Student: A leucine sits between a proline and a cysteine in a loop of our target, the cysteine-rich CWC protein. How does this nanobody meet it?

The target sequence is: MATEVVLESRLTCPLCGHAETEVMPTDVCQWFHDCKGCHAVLKPLPGDCCVFCSYGTVPCPPIRNGQSCCG

The starting binder is: QVQLQESGGGLVQAGGSLRLSCAASGRISNLISMGWFRQAPGKEREFVATVLLIFGEIVYADFVKGRFTLSRDNAKNMVYLQMNSLKPEDTAVYYCGALTLLRSRGGSRLTWYWGQGTQVTVSS

Computed backbone of the complex, before any changes:
């Protein structure tokens, strides 16, 4: 049953390398993330719609379900 | 797959300056950030300064407090760390680090590559 919905994604900060497992929102595309290691405010890379798509091991739930993050 | 070559370390008196250089080669097309980390004996490697290449965003560790400046030369795939007002507690091996991103069907795979390190020793 653990494979039906994956809400955890390990975010790695591209600036300081701090990594932490985060629980993703199910119905929004998270654009900003404050890094606990270096306090940088992260945003997605060009072409990505949320920080989990850019820097996470698992993309955000809307993308995983084939939906637009903004739609 | 990414090779990093550091240079510029040495022995300097407190209050002095050094400039570190790092050249990246190999499979650099996936490179998304570069920067500097350091490790003193008996301590874990700690973040010093990095740049997120596509945005040009540079972040420094709190202890830097304007004393170090990261710069880059994109044509040569190089980053530099200008270290001013050095203190004995800055003594460490300084490592160039580079982060690569590979996309897969299930997300992103982020991998750090490290250079051999260059010793910086600051005497009082």
């Amino acid at each position: 049953m653990a494979t039906e919905v994956v809400l955890e994604s390990r975010l790695t900060c591209p600036l300081c390398g701090h990594a932490e497992t985060e629980v993703m929102p199910t119905d929004v595309c998270q654009w900003f993330h404050d890094c606990k290691g270096c306090h940088a405010v992260l945003k997605p890379l060009p072409g990505d719609c949320c920080v989990f798509c850019s820097y996470g091991t698992v993309p955000c739930p809307p993308i995983r379900n084939g939906q637009s993050c903004c739609g | 797959q990414v090779q990093l070559q550091e240079s510029g370390g040495g022995l300097v008196q407190a209050g002095g300056s050094l400039r570190l250089s790092c050249a990246a080669s190999g499979r650099i097309s996936n490179l998304i950030s570069m920067g500097w980390f350091r490790q003193a004996p008996g301590k874990e490697r700690e973040f010093v300064a990095t740049v997120l290449l596509i945005f040009g965003e540079i972040v420094y560790a709190d202890f830097v407090k304007g004393r170090f400046t990261l710069s880059r030369d994109n044509a040569k795939n190089m980053v530099y760390l200008q270290m001013n007002s050095l203190k004995p507690e800055d003594t460490a091996v300084y490592y160039c680090g580079a982060l690569t991103l590979l996309r897969s069907r299930g997300g992103s795979r982020l991998t750090w590559y490290w250079g051999q390190g260059t010793q910086v020793t600051v005497s009082s």

Tutor: That is target Leu15, numbering sequentially along each chain. Binder Phe47, Thr50, Leu52 and Val59 gather around it, while CDR3 reaches target Asp48 and the stretch from Cys53 to Gly56. All structures and binding effects here are computed, not measured. Each round mutates the working design, meaning the best binder so far.

Student: Is the p.Gly106Val variant a weaker or stronger partner?

Tutor: Apparently neither, by prediction. Gly106 in CDR3 only grazes target Thr57, Val58 and Pro59, and valine finds no lasting contact. Nearby, binder Ser108 loses some hydrogen bonds without evident cost. Glycine stays.

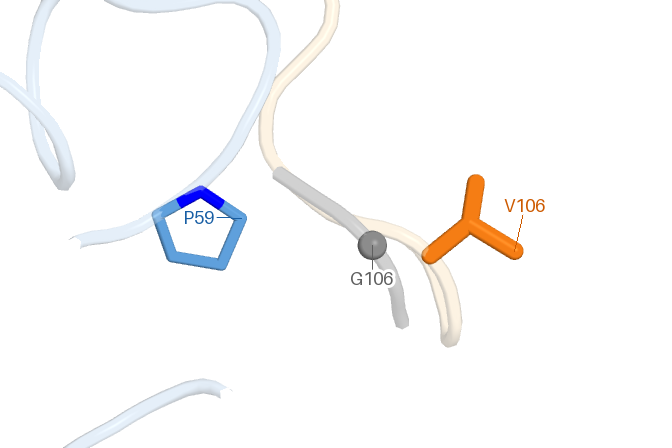
The p.Gly106Val site near target Pro59, with the old residue gray, the new one orange and the target blue. Each close-up shows one of several predicted models, with close polar atoms joined by dashes; the text follows the consensus of the predictions, so the two can differ.

Student: How does binding shift, if at all, with p.Phe55Tyr and p.Gly106Tyr?

Tutor: Predicted binding hardly shifts. Phe55 in CDR2 rests against target Lys43 and Pro46. Tyrosine keeps these, adds Pro44 and Leu45, and hydrogen-bonds to the Pro44 backbone. Binder Tyr106 remains peripheral, and Leu52 loses target Leu15. The added contacts bring no net gain, so neither mutation is kept.

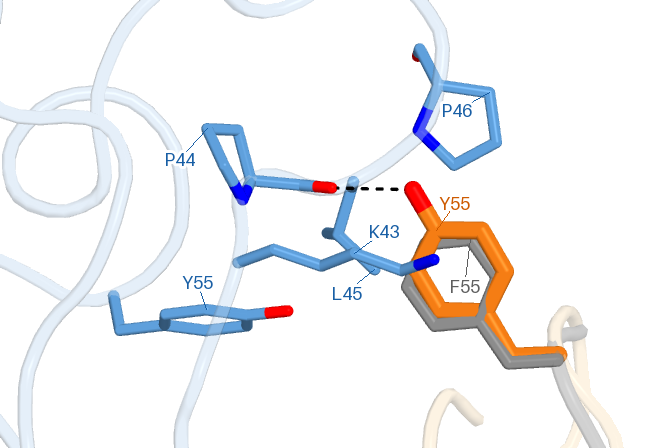
The p.Phe55Tyr site with target Lys43 to Pro46.

Student: Does p.Arg103Lys leave binding unchanged?

Tutor: Yes, essentially unchanged in the model. At this CDR3 position, both residues form a salt bridge with target Asp48 and a hydrogen bond to the Cys53 backbone. Either long, positive side chain seems to serve. Arginine stays.

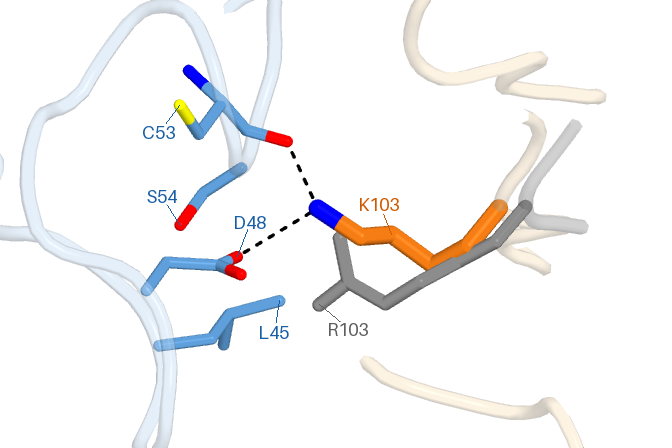
The p.Arg103Lys site with target Asp48 and Cys53.

Student: Would the binder hold on more firmly with p.Phe55Leu and p.Ser108Tyr?

Tutor: No, less firmly, the prediction says, so both are dropped. They remove the ring lying against target Lys43 and Pro46, and the small CDR3 serine that bonds to the backbone of target Cys53, Ser54 and Gly56. No reliable bound structure emerges, and either mutation could be responsible.

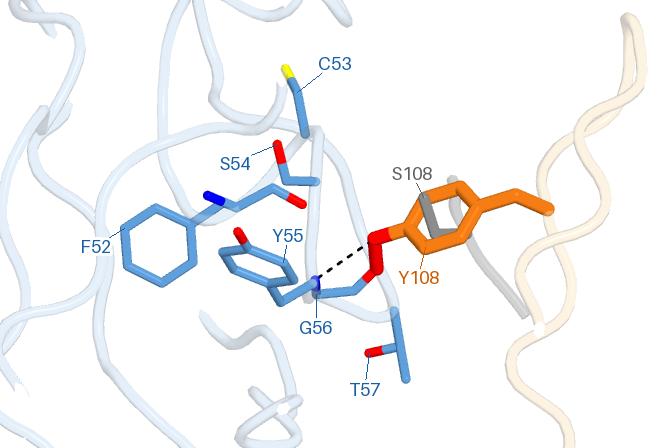
The p.Ser108Tyr site with target Phe52 to Thr57.

Student: Do p.Glu57Phe and p.Val59Leu favor binding or disfavor it?

Tutor: Neither, it seems from the model. In CDR2, Glu57 only skims target Leu15, Ala40 and Val41, whereas phenylalanine settles against Leu15. Leu59 meets target Leu15 and Cys38 as valine does. However, binder Phe47 loses Cys38 and binder Leu52 loses Leu15, so packing may simply be redistributed. Neither is kept.

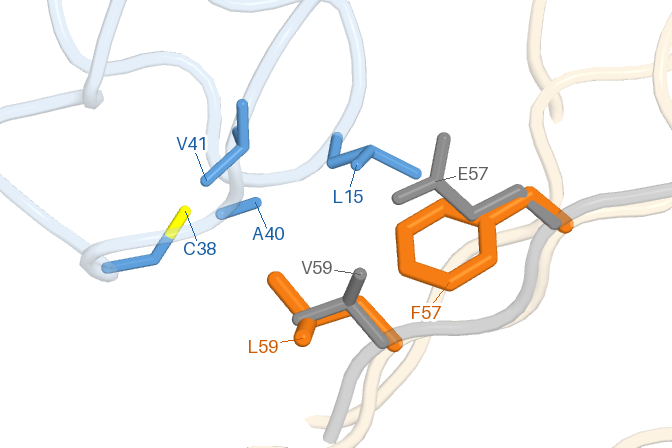
The p.Glu57Phe and p.Val59Leu sites with target Leu15, Cys38, Ala40 and Val41.

Student: Do p.Ile32Trp and p.Phe55Val make a weaker or stronger partner?

Tutor: A far weaker one, by prediction, and both are discarded. Ile32 in CDR1 lightly brushes target Pro14. Tryptophan may be too bulky there, or valine too short to replace the ring against target Lys43 and Pro46. The complex is too uncertain to tell.

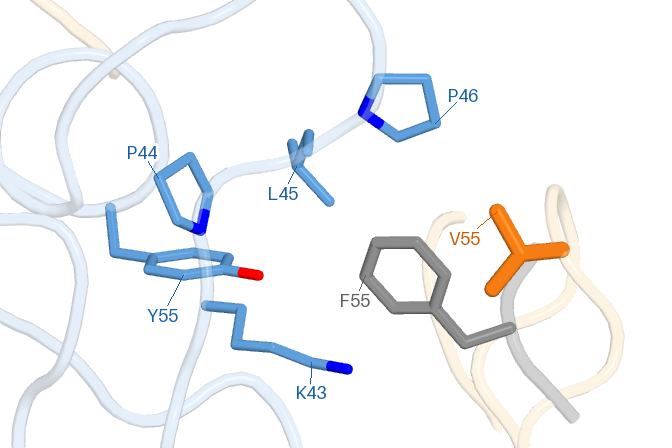
The p.Phe55Val site with target Lys43 to Pro46.

Student: How does binding respond to p.Phe55Leu with p.Leu99Gln?

Tutor: Computed binding shifts downward, so the working design stands. Besides removing the aromatic ring, this puts a polar amide where Leu99 of CDR3 lies against target Pro14. Both could spoil nonpolar packing, though there is no trustworthy structure to confirm it.

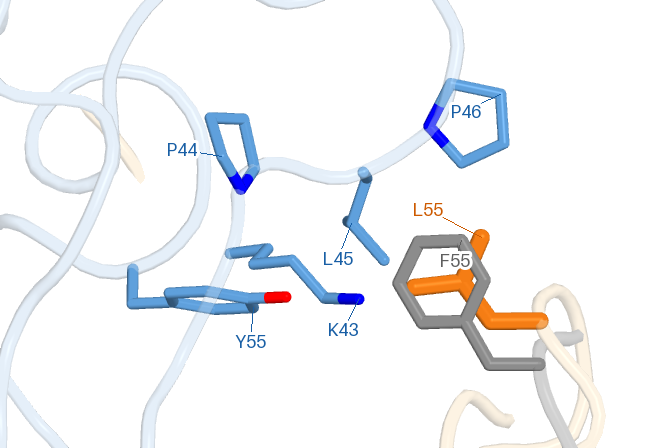
The p.Phe55Leu site with target Lys43 to Pro46.

Student: Do p.Glu57Arg and p.Ser108Asn leave binding unchanged?

Tutor: No, predicted binding goes up, and both enter the working design. Unlike the loosely placed glutamate, Arg57 lies against target Leu15 and hydrogen-bonds to the Val41 backbone. Asn108 keeps serine's bonds to the backbone of target Cys53 and Ser54 but loses the one to Gly56. Binder Leu52 and Val59 also give up some packing. Arginine can donate a hydrogen bond to a backbone carbonyl, which glutamate cannot, but the gain belongs to the pair.

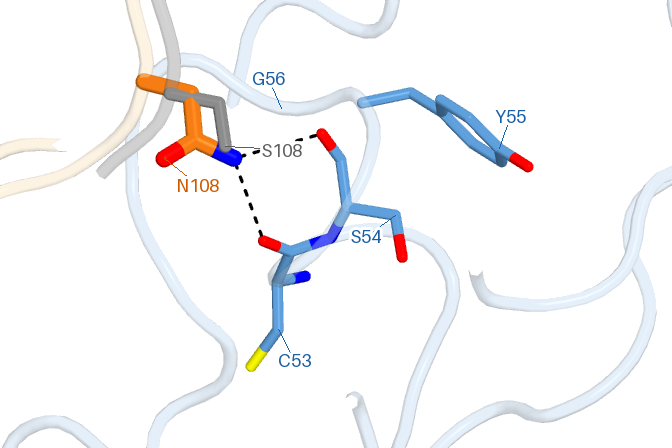
The p.Ser108Asn site with target Cys53 to Gly56.

Student: Would p.Thr50Ser and p.Leu52Tyr give a firmer hold?

Tutor: No, a looser one is predicted, and neither is kept. In CDR2, Ser50 retains threonine's packing and backbone hydrogen bond at target Leu15. Tyr52 extends beyond target Pro14 to Leu15, Leu45 and Tyr55, hydrogen-bonding to the last. Although other contacts also form, binder Phe47 and Arg57 lose Leu15, and binder Phe55 loses Leu45. The larger ring may win its contacts at its neighbors' expense.

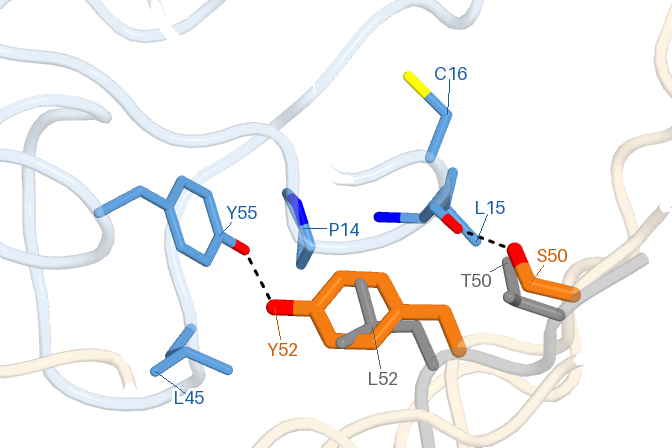
The p.Thr50Ser and p.Leu52Tyr sites with target Pro14, Leu15, Leu45 and Tyr55.

Student: Do p.Leu99Ile and p.Leu110Ile favor binding or disfavor it?

Tutor: They disfavor it in the model, so both CDR3 leucines stay. Ile99 still meets target Pro14, and Ile110 still meets target Thr12 and Tyr55. Elsewhere, binder Phe47 loses target Leu15, and Arg103 loses its bond to target Cys53. Isoleucine branches closer to the backbone, which may alter how the loop sits.

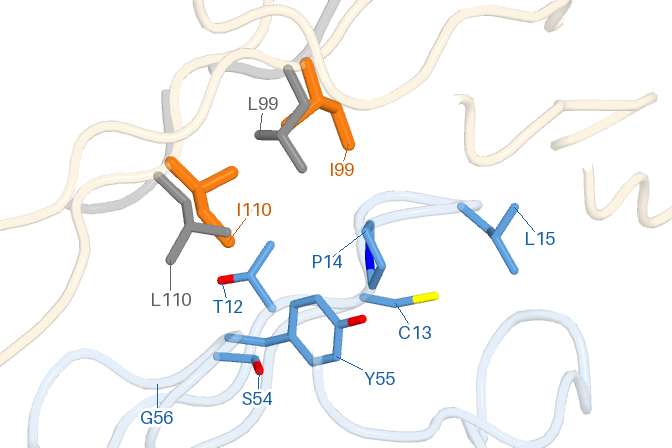
The p.Leu99Ile and p.Leu110Ile sites with target Thr12, Pro14 and Tyr55.

Student: Is the variant with p.Phe55Tyr and p.Arg57Leu a weaker or stronger partner?

Tutor: Apparently neither, as computed. The binder's new tyrosine again bonds to the backbone of target Pro44, while Leu57 keeps target Leu15 but cannot bond to Val41. The changes may offset each other, or neither bond may matter much. The working design stands.

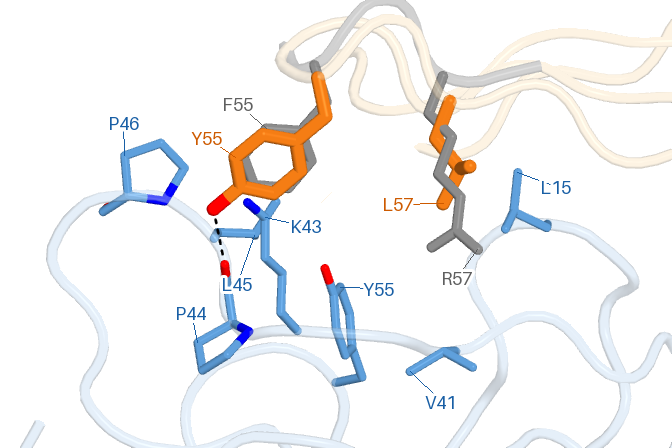
The p.Phe55Tyr and p.Arg57Leu sites with target Leu15, Val41 and Lys43 to Pro46.

Student: How does binding shift, if at all, with p.Thr50Ile and p.Leu99Ile?

Tutor: Sharply downward, by prediction, and both are dropped. Isoleucine lacks the hydroxyl that lets Thr50 bond to the backbone of target Leu15. That is a plausible cost, but the side chain against target Pro14 changes too, and no dependable structure separates the effects.

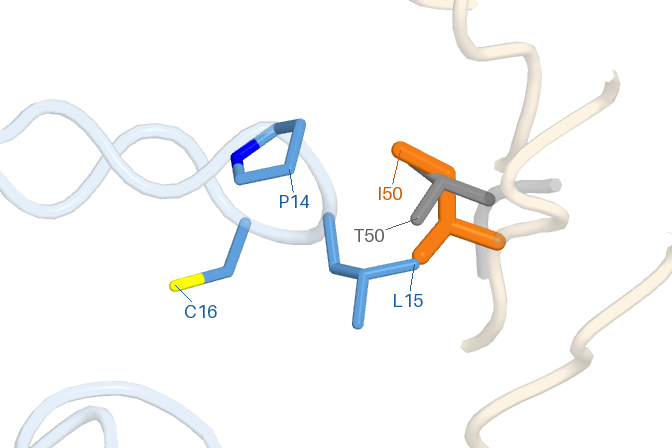
The p.Thr50Ile site with target Pro14, Leu15 and Cys16.

Student: Does p.Asn108Pro leave binding unchanged?

Tutor: Yes, modelled binding is about the same. Proline gives up asparagine's hydrogen bonds to target Cys53 and Ser54, and instead nestles against them and Gly56. Compact packing can apparently substitute for those bonds. Asparagine stays.

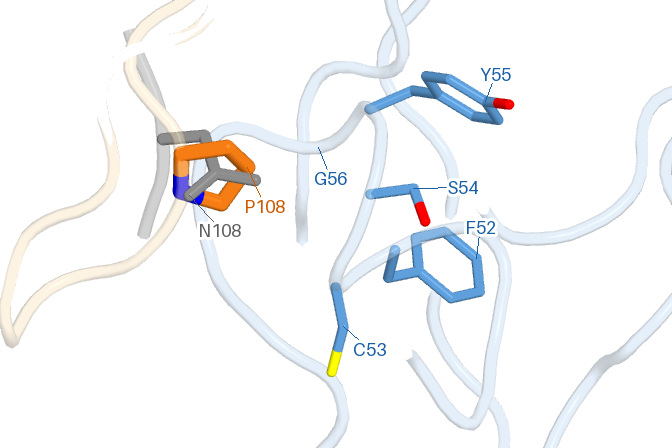
The p.Asn108Pro site with target Phe52 to Gly56.

Student: Would the binder hold on more firmly with p.Ile54Ala?

Tutor: Yes, more firmly in the prediction, and it joins the working design. This CDR2 residue still touches target Pro46 as alanine. Binder Ser33 gains packing against target Pro14, and Asn108 moves a hydrogen bond from target Ser54 to Gly56 and meets Thr57, though Arg57 loses target Leu15. Trimming the side chain may let the whole binder seat better.

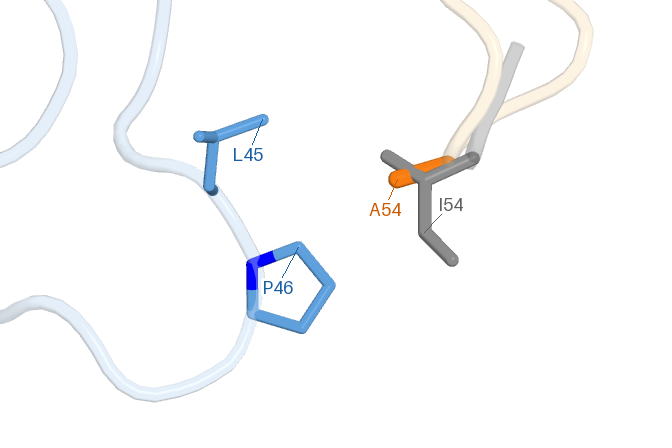
The p.Ile54Ala site with target Leu45 and Pro46.

Student: Do p.Thr50Ile and p.Val59Ile favor binding or disfavor it?

Tutor: They strongly disfavor predicted binding, and neither is kept. Both original residues touch target Leu15, so this adds bulk there while removing the Thr50 hydroxyl. The model cannot place the binder reliably. A second steep fall with Ile50 makes it a suspect, though neither round isolates it.

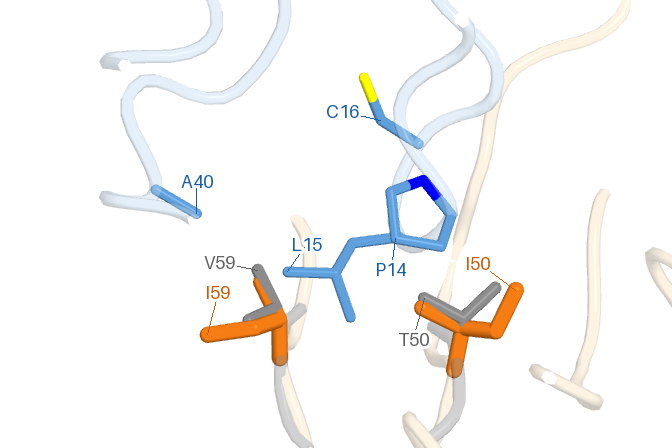
The p.Thr50Ile and p.Val59Ile sites with target Pro14, Leu15, Cys16 and Ala40.

Student: Do p.Arg105Lys and p.Gly107Ser make a weaker or stronger partner?

Tutor: Stronger, it appears from the model, and both are carried forward. In CDR3, neither residue at 105 makes a lasting target contact, and serine at 107 only grazes target Thr57 and Pro59, as glycine does. The contacts do not explain this gain.

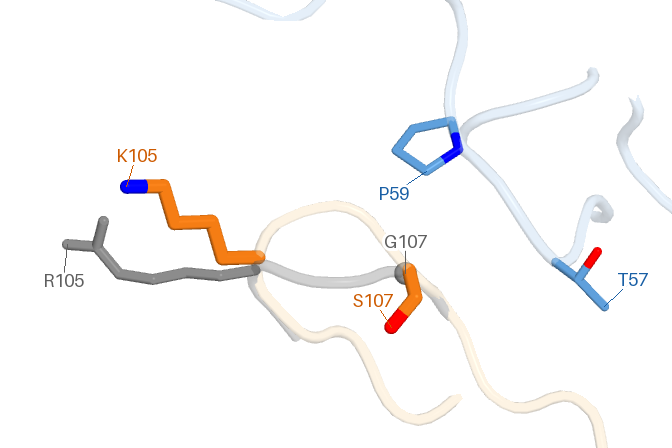
The p.Arg105Lys and p.Gly107Ser sites with target Thr57 and Pro59.

Student: How does binding respond to p.Ser33Gly?

Tutor: Predicted binding shifts far downward, so serine stays. Ser33 in CDR1 sits against target Pro14 and hydrogen-bonds to its backbone, whereas glycine scarcely reaches it. This mutation comes alone, so the loss is its own. The missing hydroxyl is a likely reason, and glycine's flexibility may contribute.

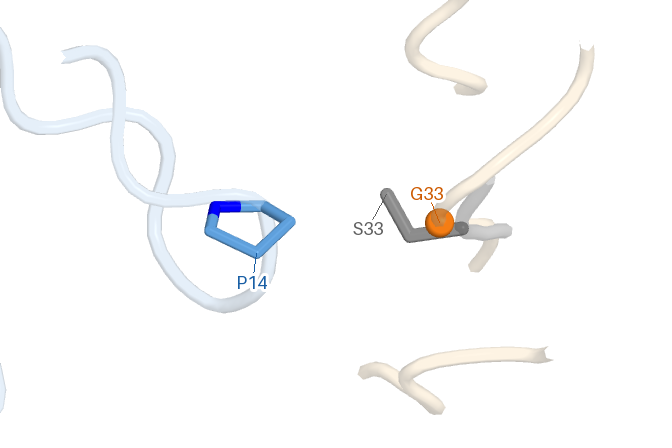
The p.Ser33Gly site with target Pro14.

Student: Do p.Leu101Thr and p.Asn108Tyr leave binding unchanged?

Tutor: No, computed binding goes down, and both are dropped. Leu101 in CDR3 leans on target Ser54, a contact threonine loses. Tyr108 lies against target Cys53, Thr57 and Pro59 and keeps a main-chain bond to Thr57, but loses asparagine's bonds to Cys53 and Gly56. Since proline is tolerated at 108, tyrosine's bulk or the lost leucine contact may matter more than those bonds.

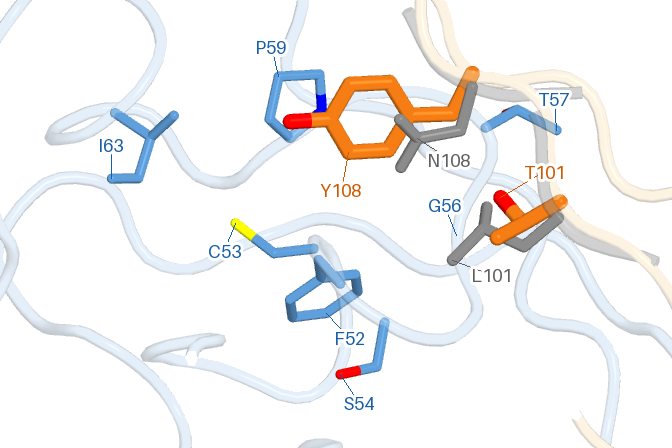
The p.Leu101Thr and p.Asn108Tyr sites with target Cys53, Ser54, Gly56, Thr57 and Pro59.

Student: Would p.Leu99Ile and p.Asn108Phe give a firmer hold?

Tutor: No, a far looser one is predicted, and neither is kept. One reshapes the side chain against target Thr12 and Pro14, and the other puts a large ring where asparagine bonds to the target backbone. No credible complex emerges, so poor fit at either site is only an inference.

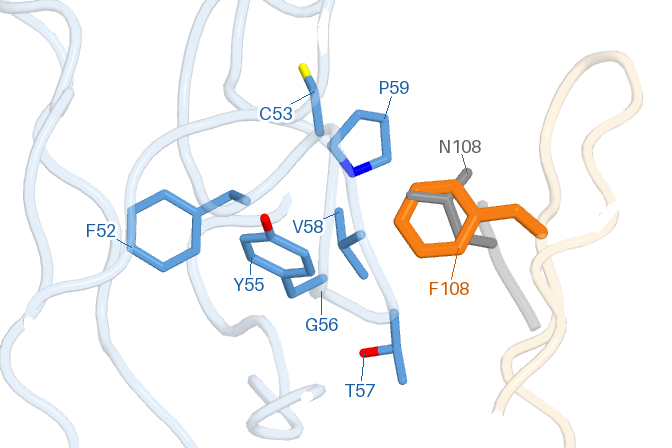
The p.Asn108Phe site with target Cys53, Gly56 and Thr57.

Student: Which design is best overall?

Tutor: The one carrying p.Ile54Ala, p.Glu57Arg, p.Arg105Lys, p.Gly107Ser and p.Ser108Asn. It is predicted to bind far better than the start, with moderate confidence in its modelled interface.

Its sequence is: QVQLQESGGGLVQAGGSLRLSCAASGRISNLISMGWFRQAPGKEREFVATVLLAFGRIVYADFVKGRFTLSRDNAKNMVYLQMNSLKPEDTAVYYCGALTLLRSKGSNRLTWYWGQGTQVTVSS

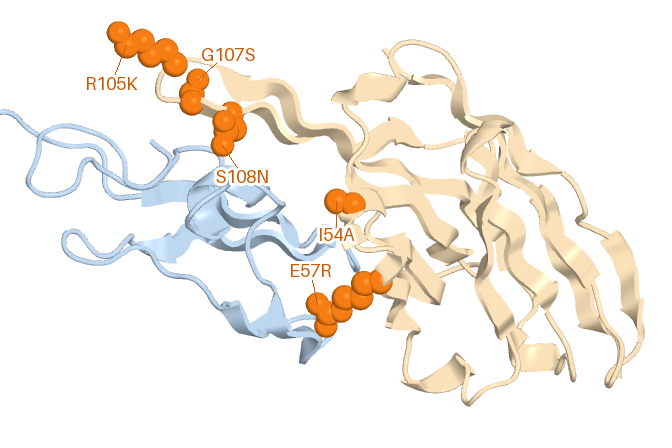
The final complex, with the target pale blue, the binder pale orange and side chains that differ from the start as orange spheres.

Student: So what does this target want from a binder?

Tutor: At the target's Pro14 and Leu15, the predictions favor small hydroxyl side chains that bond to the backbone, namely binder Ser33 and Thr50, with the clearest evidence for Ser33. Nonpolar packing around that loop comes from binder Phe37, Phe47, Leu52, Val59, Leu99 and Trp112.

Near target Pro46, they favor a small residue at binder position 54 and an aromatic ring at 55. Target Asp48 accepts arginine or lysine at binder 103. The target backbone from Cys53 to Thr57 suits a compact residue at binder 108, such as asparagine or proline. Binder Arg57 reaches the backbone of target Val41 but appears replaceable, and binder Lys105 with Ser107 is favored for reasons that remain unclear.

The predictions argue against glycine at binder 33. Less certainly, because these mutations come in pairs, they also argue against isoleucine at 50, replacing Leu99, aliphatic residues at 55 and large rings at 108. Extra contacts alone are a poor guide here, as the predictions favor side chains that fit the space available.